A helical minibinder against an ArsR family regulator

The surface this binder covers, on an ArsR family transcriptional regulator from Microlunatus phosphovorus, is mostly helical: a stretch of leucines and small residues with charged side chains around its edges. All structures and outcomes here are computed, so each change in binding is a prediction rather than a measurement.

The target: MGMAVTDWSAARVAVDAEALGRIGTALADPTRRRLLLALVTGPAFPSDLAADLALTRGNVSNHLACLRGCGLVSTTPVGRRVRYELADPRLAERWPSWRSWC

The starting binder, of 68 residues: SERARRFLEGIEAAIEFFEDQGGSPRAIRWLFRIARNALRRARERGDDDFEELREIFRALVERFRARQ

Here is the predicted structure of the unmutated complex.
Amino acid sequence: MGMAVTDWSAARVAVDAEALGRIGTALADPTRRRLLLALVTGPAFPSDLAADLALTRGNVSNHLACLRGCGLVSTTPVGRRVRYELADPRLAERWPSWRSWC
Amino acid sequence: SERARRFLEGIEAAIEFFEDQGGSPRAIRWLFRIARNALRRARERGDDDFEELREIFRALVERFRARQ
């Protein structure tokens, strides 16, 4: 028996219900804005972001966890490391929402 | 509402920062798409502050376009 799609959808909906306030709070922090801008050019590892922004790896990891928790970034494992990238706003909810933005 | 104020302040700070860093339209478009999706979900839930949030979002988009 596989994971139920409705369970993921309900969890995603609950996270999305909180997202507007959490997005605002996350973006109020200047370090998190710097991290998001660095990710615009492509995915990056926390160690590279720390070096580029002159921050500790622990500090970067804590901020990236916050950004992941509010849905602004996503992760991909690459070997023993985890790569971060900006969240894709078109990733599935139940269907693409581009039709509803108008 | 407090959520609307946090949304406005955070998005506005991010836009100003992204513009100061060389006017990264990809970052700002990405941010608007993320915000639009979250706003759409607030509409679907029937959130009481949806209209306030929608007006804040519209005003931010207009301001960005006027600067381009």

The binder's first helix lies along target Leu20, Leu27, Arg33 and Leu37, while its second crosses target Pro89 and reaches Asp16 and Glu93. Each mutant is made from the incumbent, the best design so far, and compared with it. Swaps always refer to the binder.

The first mutant, F18I with R41T, is predicted to bind far more weakly. Phe18, in the first helix, rests on target Leu37, and Arg41, in the second, forms a salt bridge with target Asp16. Threonine cannot replace that charge, but the mutant has no reliable docked position, and either swap could be responsible.

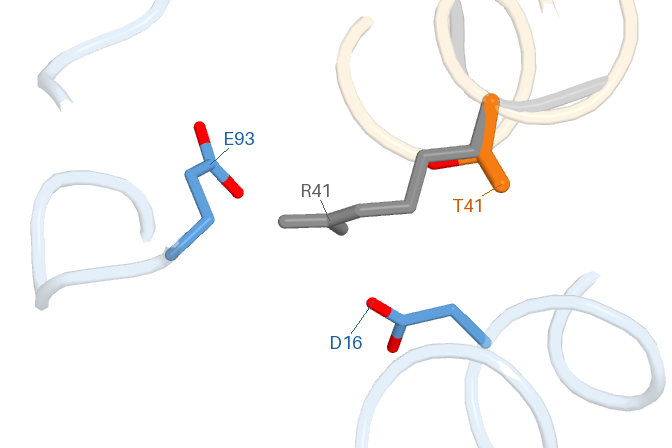
R41T laid onto the earlier pose near target Asp16 and Glu93, with the old side chain gray, the new one orange and target residues blue. Each close-up shows one of several predicted models, with close polar atoms joined by dashes; the text counts only contacts that most of the models share.

With W30L and A38V, both in the second helix, predicted affinity falls steeply. Trp30 sits among target Leu36, Leu72, Leu86 and Pro89 and hydrogen-bonds to the backbone of Ala87, while Ala38 touches target Leu20. Leucine loses both bulk and the hydrogen-bond donor, a plausible cause, though the valine may contribute. No convincing complex emerges.

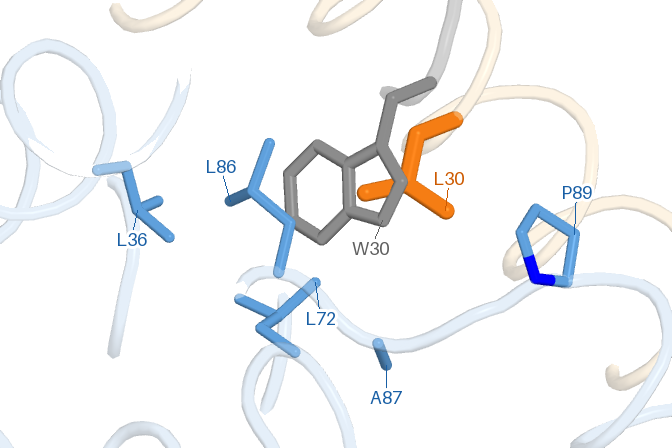
W30L among target Leu36, Leu72, Leu86, Ala87 and Pro89.

R6N with S24N is predicted to be neutral. In the first helix, Arg6 gives up its hydrogen bond to target Thr25, and Asn6 only grazes the surface. In the second, Asn24 settles against target Leu37, which serine merely brushed. Either these contacts matter little or the changes cancel, and the incumbent stays.

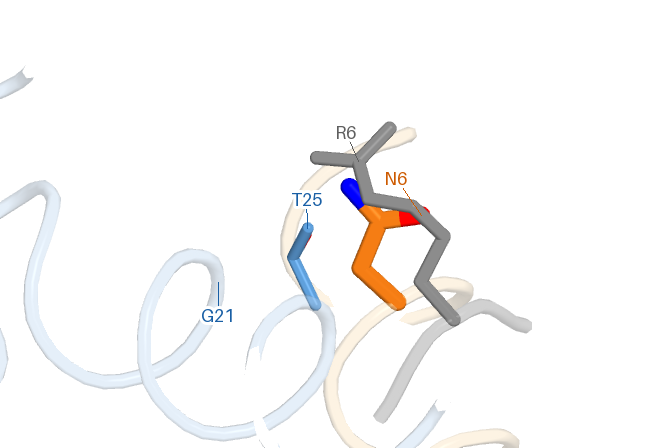
R6N beside target Gly21 and Thr25.

The combination of G10N, F17Y and N37V is predicted to be strongly deleterious. Gly10, in the first helix, skims target Gly24, Leu27 and Ala28, where a side chain may not fit. Phe17, further along, lies against target Arg33, Arg34 and Leu37. Asn37 hydrogen-bonds to the backbone of target Pro89, which a valine side chain cannot do. The docking becomes uncertain, and the blame cannot be divided.

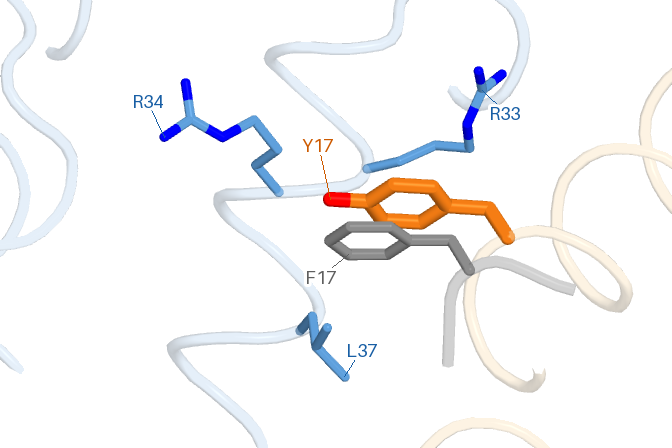
F17Y near target Arg33, Arg34 and Leu37.

W30H alone is far inferior by the score. Histidine keeps an aromatic ring and a potential donor, yet no dependable pose results. I infer that it is too small and polar to fill the target's leucine-lined pocket as the indole does.

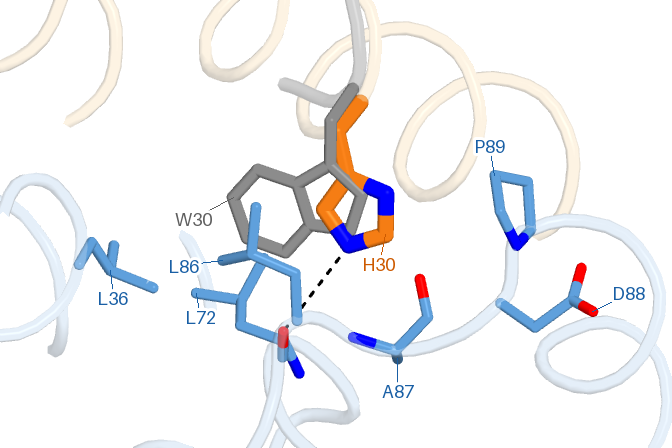
W30H with target Leu36, Leu72, Leu86, Ala87, Asp88 and Pro89.

For W30E, predicted affinity again drops sharply. Glutamate would bring a negative charge among those leucines and offer no donor to the backbone of target Ala87. The complex is left undefined, and every replacement so far is consistent with this pocket needing a large hydrophobic ring.

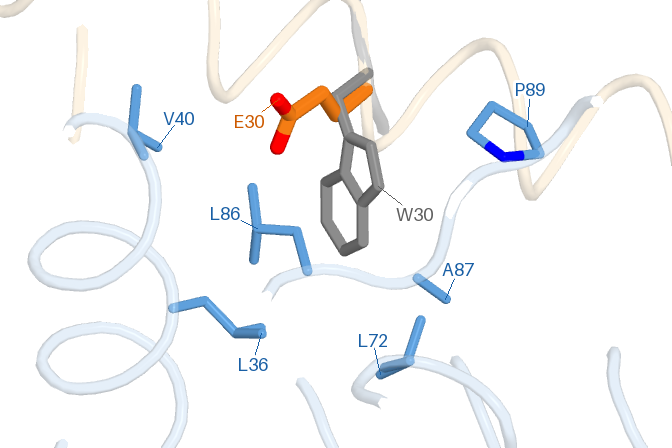
W30E laid onto the earlier pose among target Leu36, Val40, Leu72, Leu86, Ala87 and Pro89.

The mutant carrying F7A, L31E and R41K is predicted to bind much more weakly. Alanine removes the first-helix ring that covers target Leu20, and glutamate places a charge where Leu31, in the second helix, brushes target Leu27. Lysine keeps the positive charge facing target Asp16, so the lost hydrophobic surface seems the likelier culprit, but no trustworthy pose is available to check.

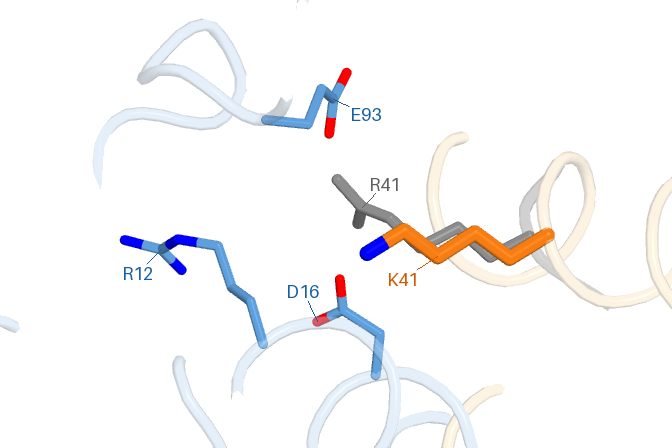
R41K laid onto the earlier pose near target Arg12, Asp16 and Glu93.

F18Q with R41H is predicted to be highly deleterious. Gln18 makes no lasting contact where phenylalanine covered target Leu37, and His41 touches target Asp16 without the salt bridge. Trp30 gains packing on target Ala87, but binder Ile11 loses target Leu27 and binder Ala14 loses target Arg33, suggesting that the first helix loosens.

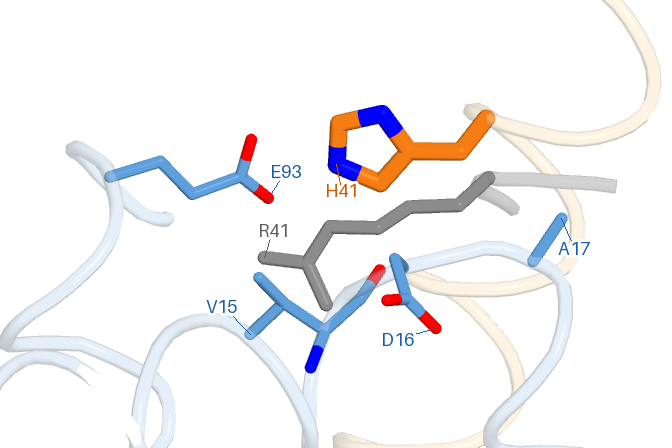
R41H near target Val15, Asp16, Ala17 and Glu93.

F17I by itself brings a large fall in predicted affinity. Phenylalanine spans target Arg33, Arg34 and Leu37, whereas the mutant cannot be placed with confidence. Isoleucine is hydrophobic too, so the trouble may be shape: it is shorter and branches next to the backbone.

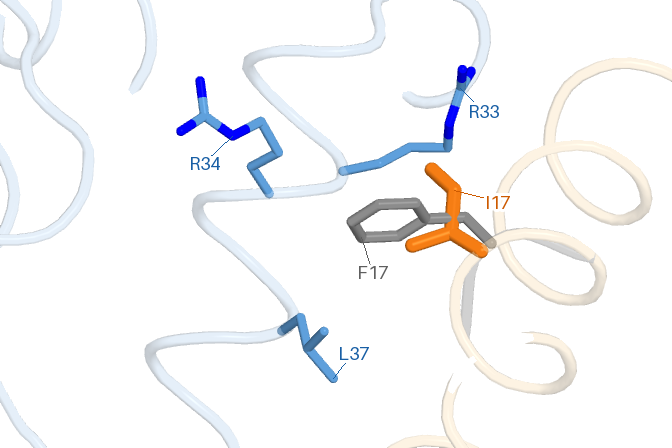
F17I laid onto the earlier pose beside target Arg33, Arg34 and Leu37.

The single swap F18Y is much inferior by the score. It adds only a hydroxyl to the ring resting on target Leu37, yet the docking becomes unreliable. Perhaps the site is snug and has no partner for a polar tip.

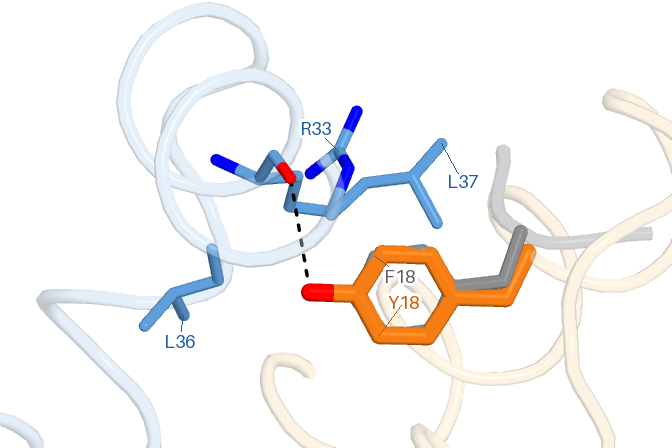
F18Y near target Arg33, Leu36 and Leu37.

A38I is predicted to bind more weakly. Isoleucine keeps target Leu20 and reaches Trp95, and binder Phe7 picks up target Ile23. However, binder Arg3 leaves target Leu20 and trades its backbone hydrogen bond to Ala17 for simple packing, while binder Ala14 loses target Leu27. The branched side chain may be nudging the first helix out of place.

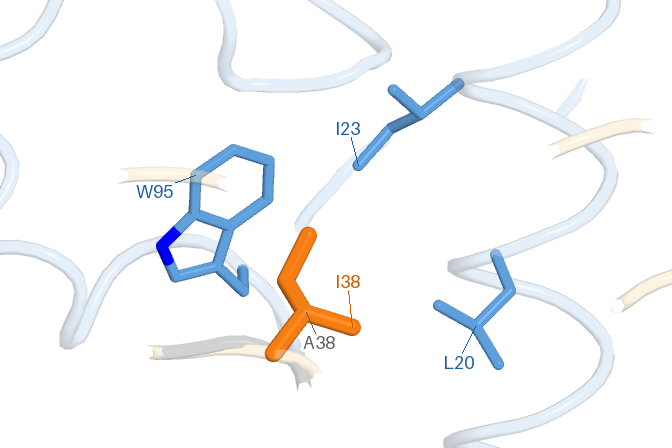
A38I near target Leu20, Ile23 and Trp95, with the old binder laid onto the new pose.

With I11F, predicted affinity rises. Isoleucine at this first-helix position touches target Leu27, while phenylalanine keeps that contact and extends to Ile23. Binder Arg3 also gains packing on target Ala17. The larger ring presumably fills spare hydrophobic space along the target helix, and this mutant becomes the incumbent.

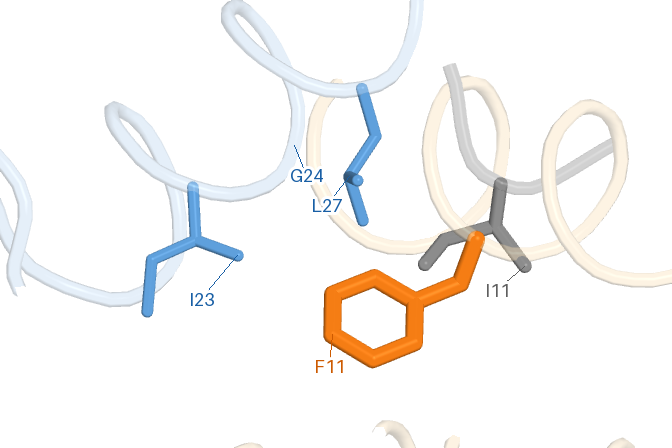
I11F against target Ile23, Gly24 and Leu27.

F32L with A38L is predicted to be beneficial, and both swaps are carried forward. Position 32, in the second helix, has no persistent target contact before or after. Leu38 keeps target Leu20 and adds Ala19 and Trp95, making it the likelier contributor. Leucine branches further from the backbone than isoleucine and may fit with less disturbance, though F32L and the presence of Phe11 cloud that comparison.

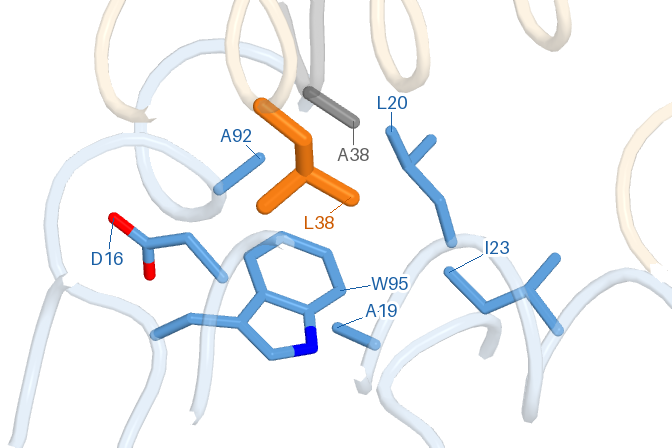
A38L among target Asp16, Ala19, Leu20, Ile23, Ala92 and Trp95.

The mutant with R6Q, S24G and F50Y is predicted to bind more tightly and takes over as incumbent. Arg6 by now lies against target Gly21, as does its replacement. Binder Gly24 skims target Leu37 just as serine did, and position 50, in the third helix, has no sustained target contact either way. Binder Arg45 gains packing on target Asp16, but the contacts do not really explain the improvement.

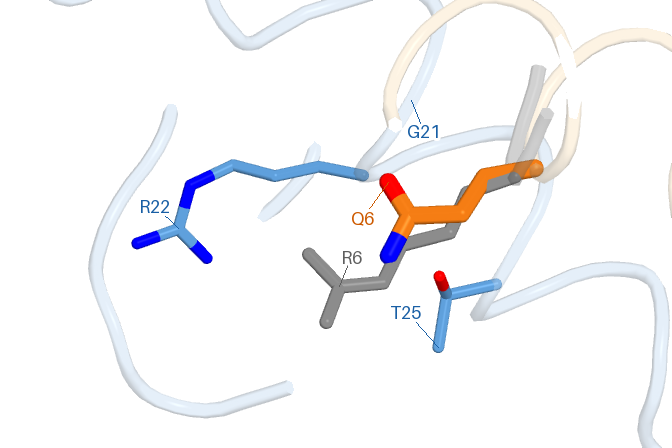
R6Q near target Gly21, Arg22 and Thr25.

Combining F11V, A13V and F18L sends predicted affinity far down. Two first-helix rings go at once: Phe11 from target Ile23, Gly24 and Leu27, and Phe18 from target Arg33 and Leu37. Valine also adds bulk where Ala13 grazes target Arg33. No credible pose remains, and I suspect the lost rings, without being able to separate the swaps.

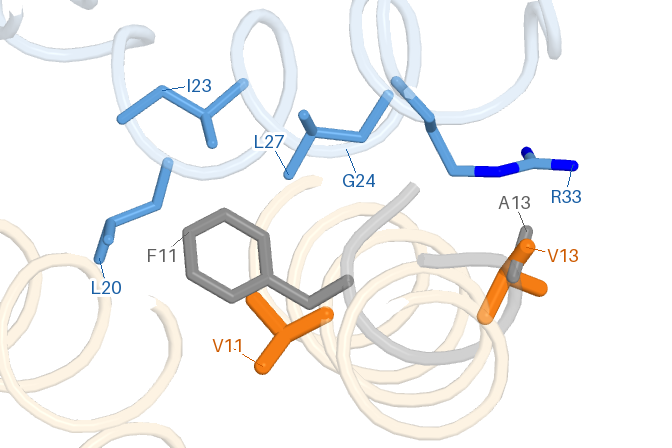
F11V and A13V with target Leu20, Ile23, Gly24, Leu27 and Arg33.

F17Q is predicted to be neutral, so Phe17 stays. Glutamine gives up target Arg34 and Leu37 but still lies against Arg33 and now hydrogen-bonds to it. Elsewhere, binder Leu38 regains a seemingly marginal contact with target Trp95, and binder Arg45 loses its packing on target Asp16. The polar bond may offset the lost ring in a way isoleucine could not, although that swap was made in an earlier incumbent.

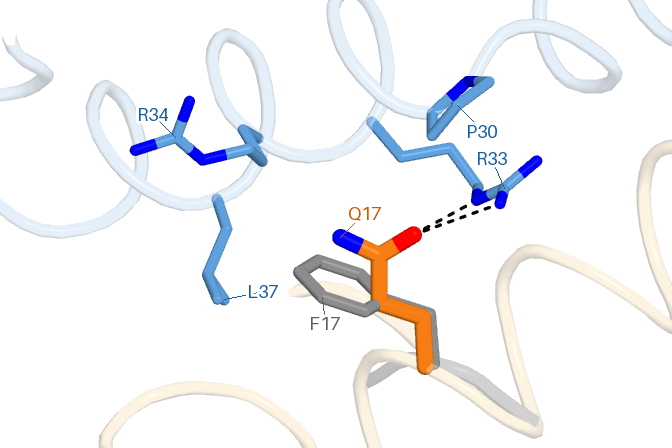
F17Q near target Pro30, Arg33, Arg34 and Leu37.

The best design overall carries R6Q, I11F, S24G, F32L, A38L and F50Y. It is far superior to the start by the score, and its interface is modelled with confidence.

Its sequence: SERARQFLEGFEAAIEFFEDQGGGPRAIRWLLRIARNLLRRARERGDDDYEELREIFRALVERFRARQ

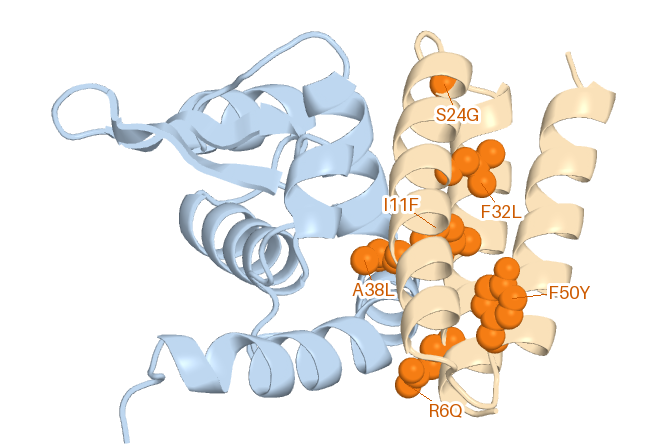
The whole final complex, with the target pale blue, the binder pale orange and side chains that differ from the start as orange spheres.

The predictions favor a binder that covers this target's hydrophobic patches with well-fitted rings. The firmest evidence is for Trp30 in the target's Leu36, Leu72, Leu86 and Pro89 pocket, bonded to the backbone of Ala87; Phe18 on target Arg33 and Leu37; and Phe11 over target Ile23 and Leu27. Binder Phe7 and Leu38 cover target Leu20, though neither was tested alone. Position 17 accepts phenylalanine or a glutamine that bonds to target Arg33, and position 6 appears tolerant.

Around this core, the favored design keeps Arg41 and Arg45 paired with target Asp16, Arg40 with target Glu93, and Asn37 bonded to the backbone of target Pro89, with their individual worth unresolved. The predictions argue against smaller polar or charged residues at binder position 30, a hydroxyl on the ring at 18, and isoleucine at 17 or 38.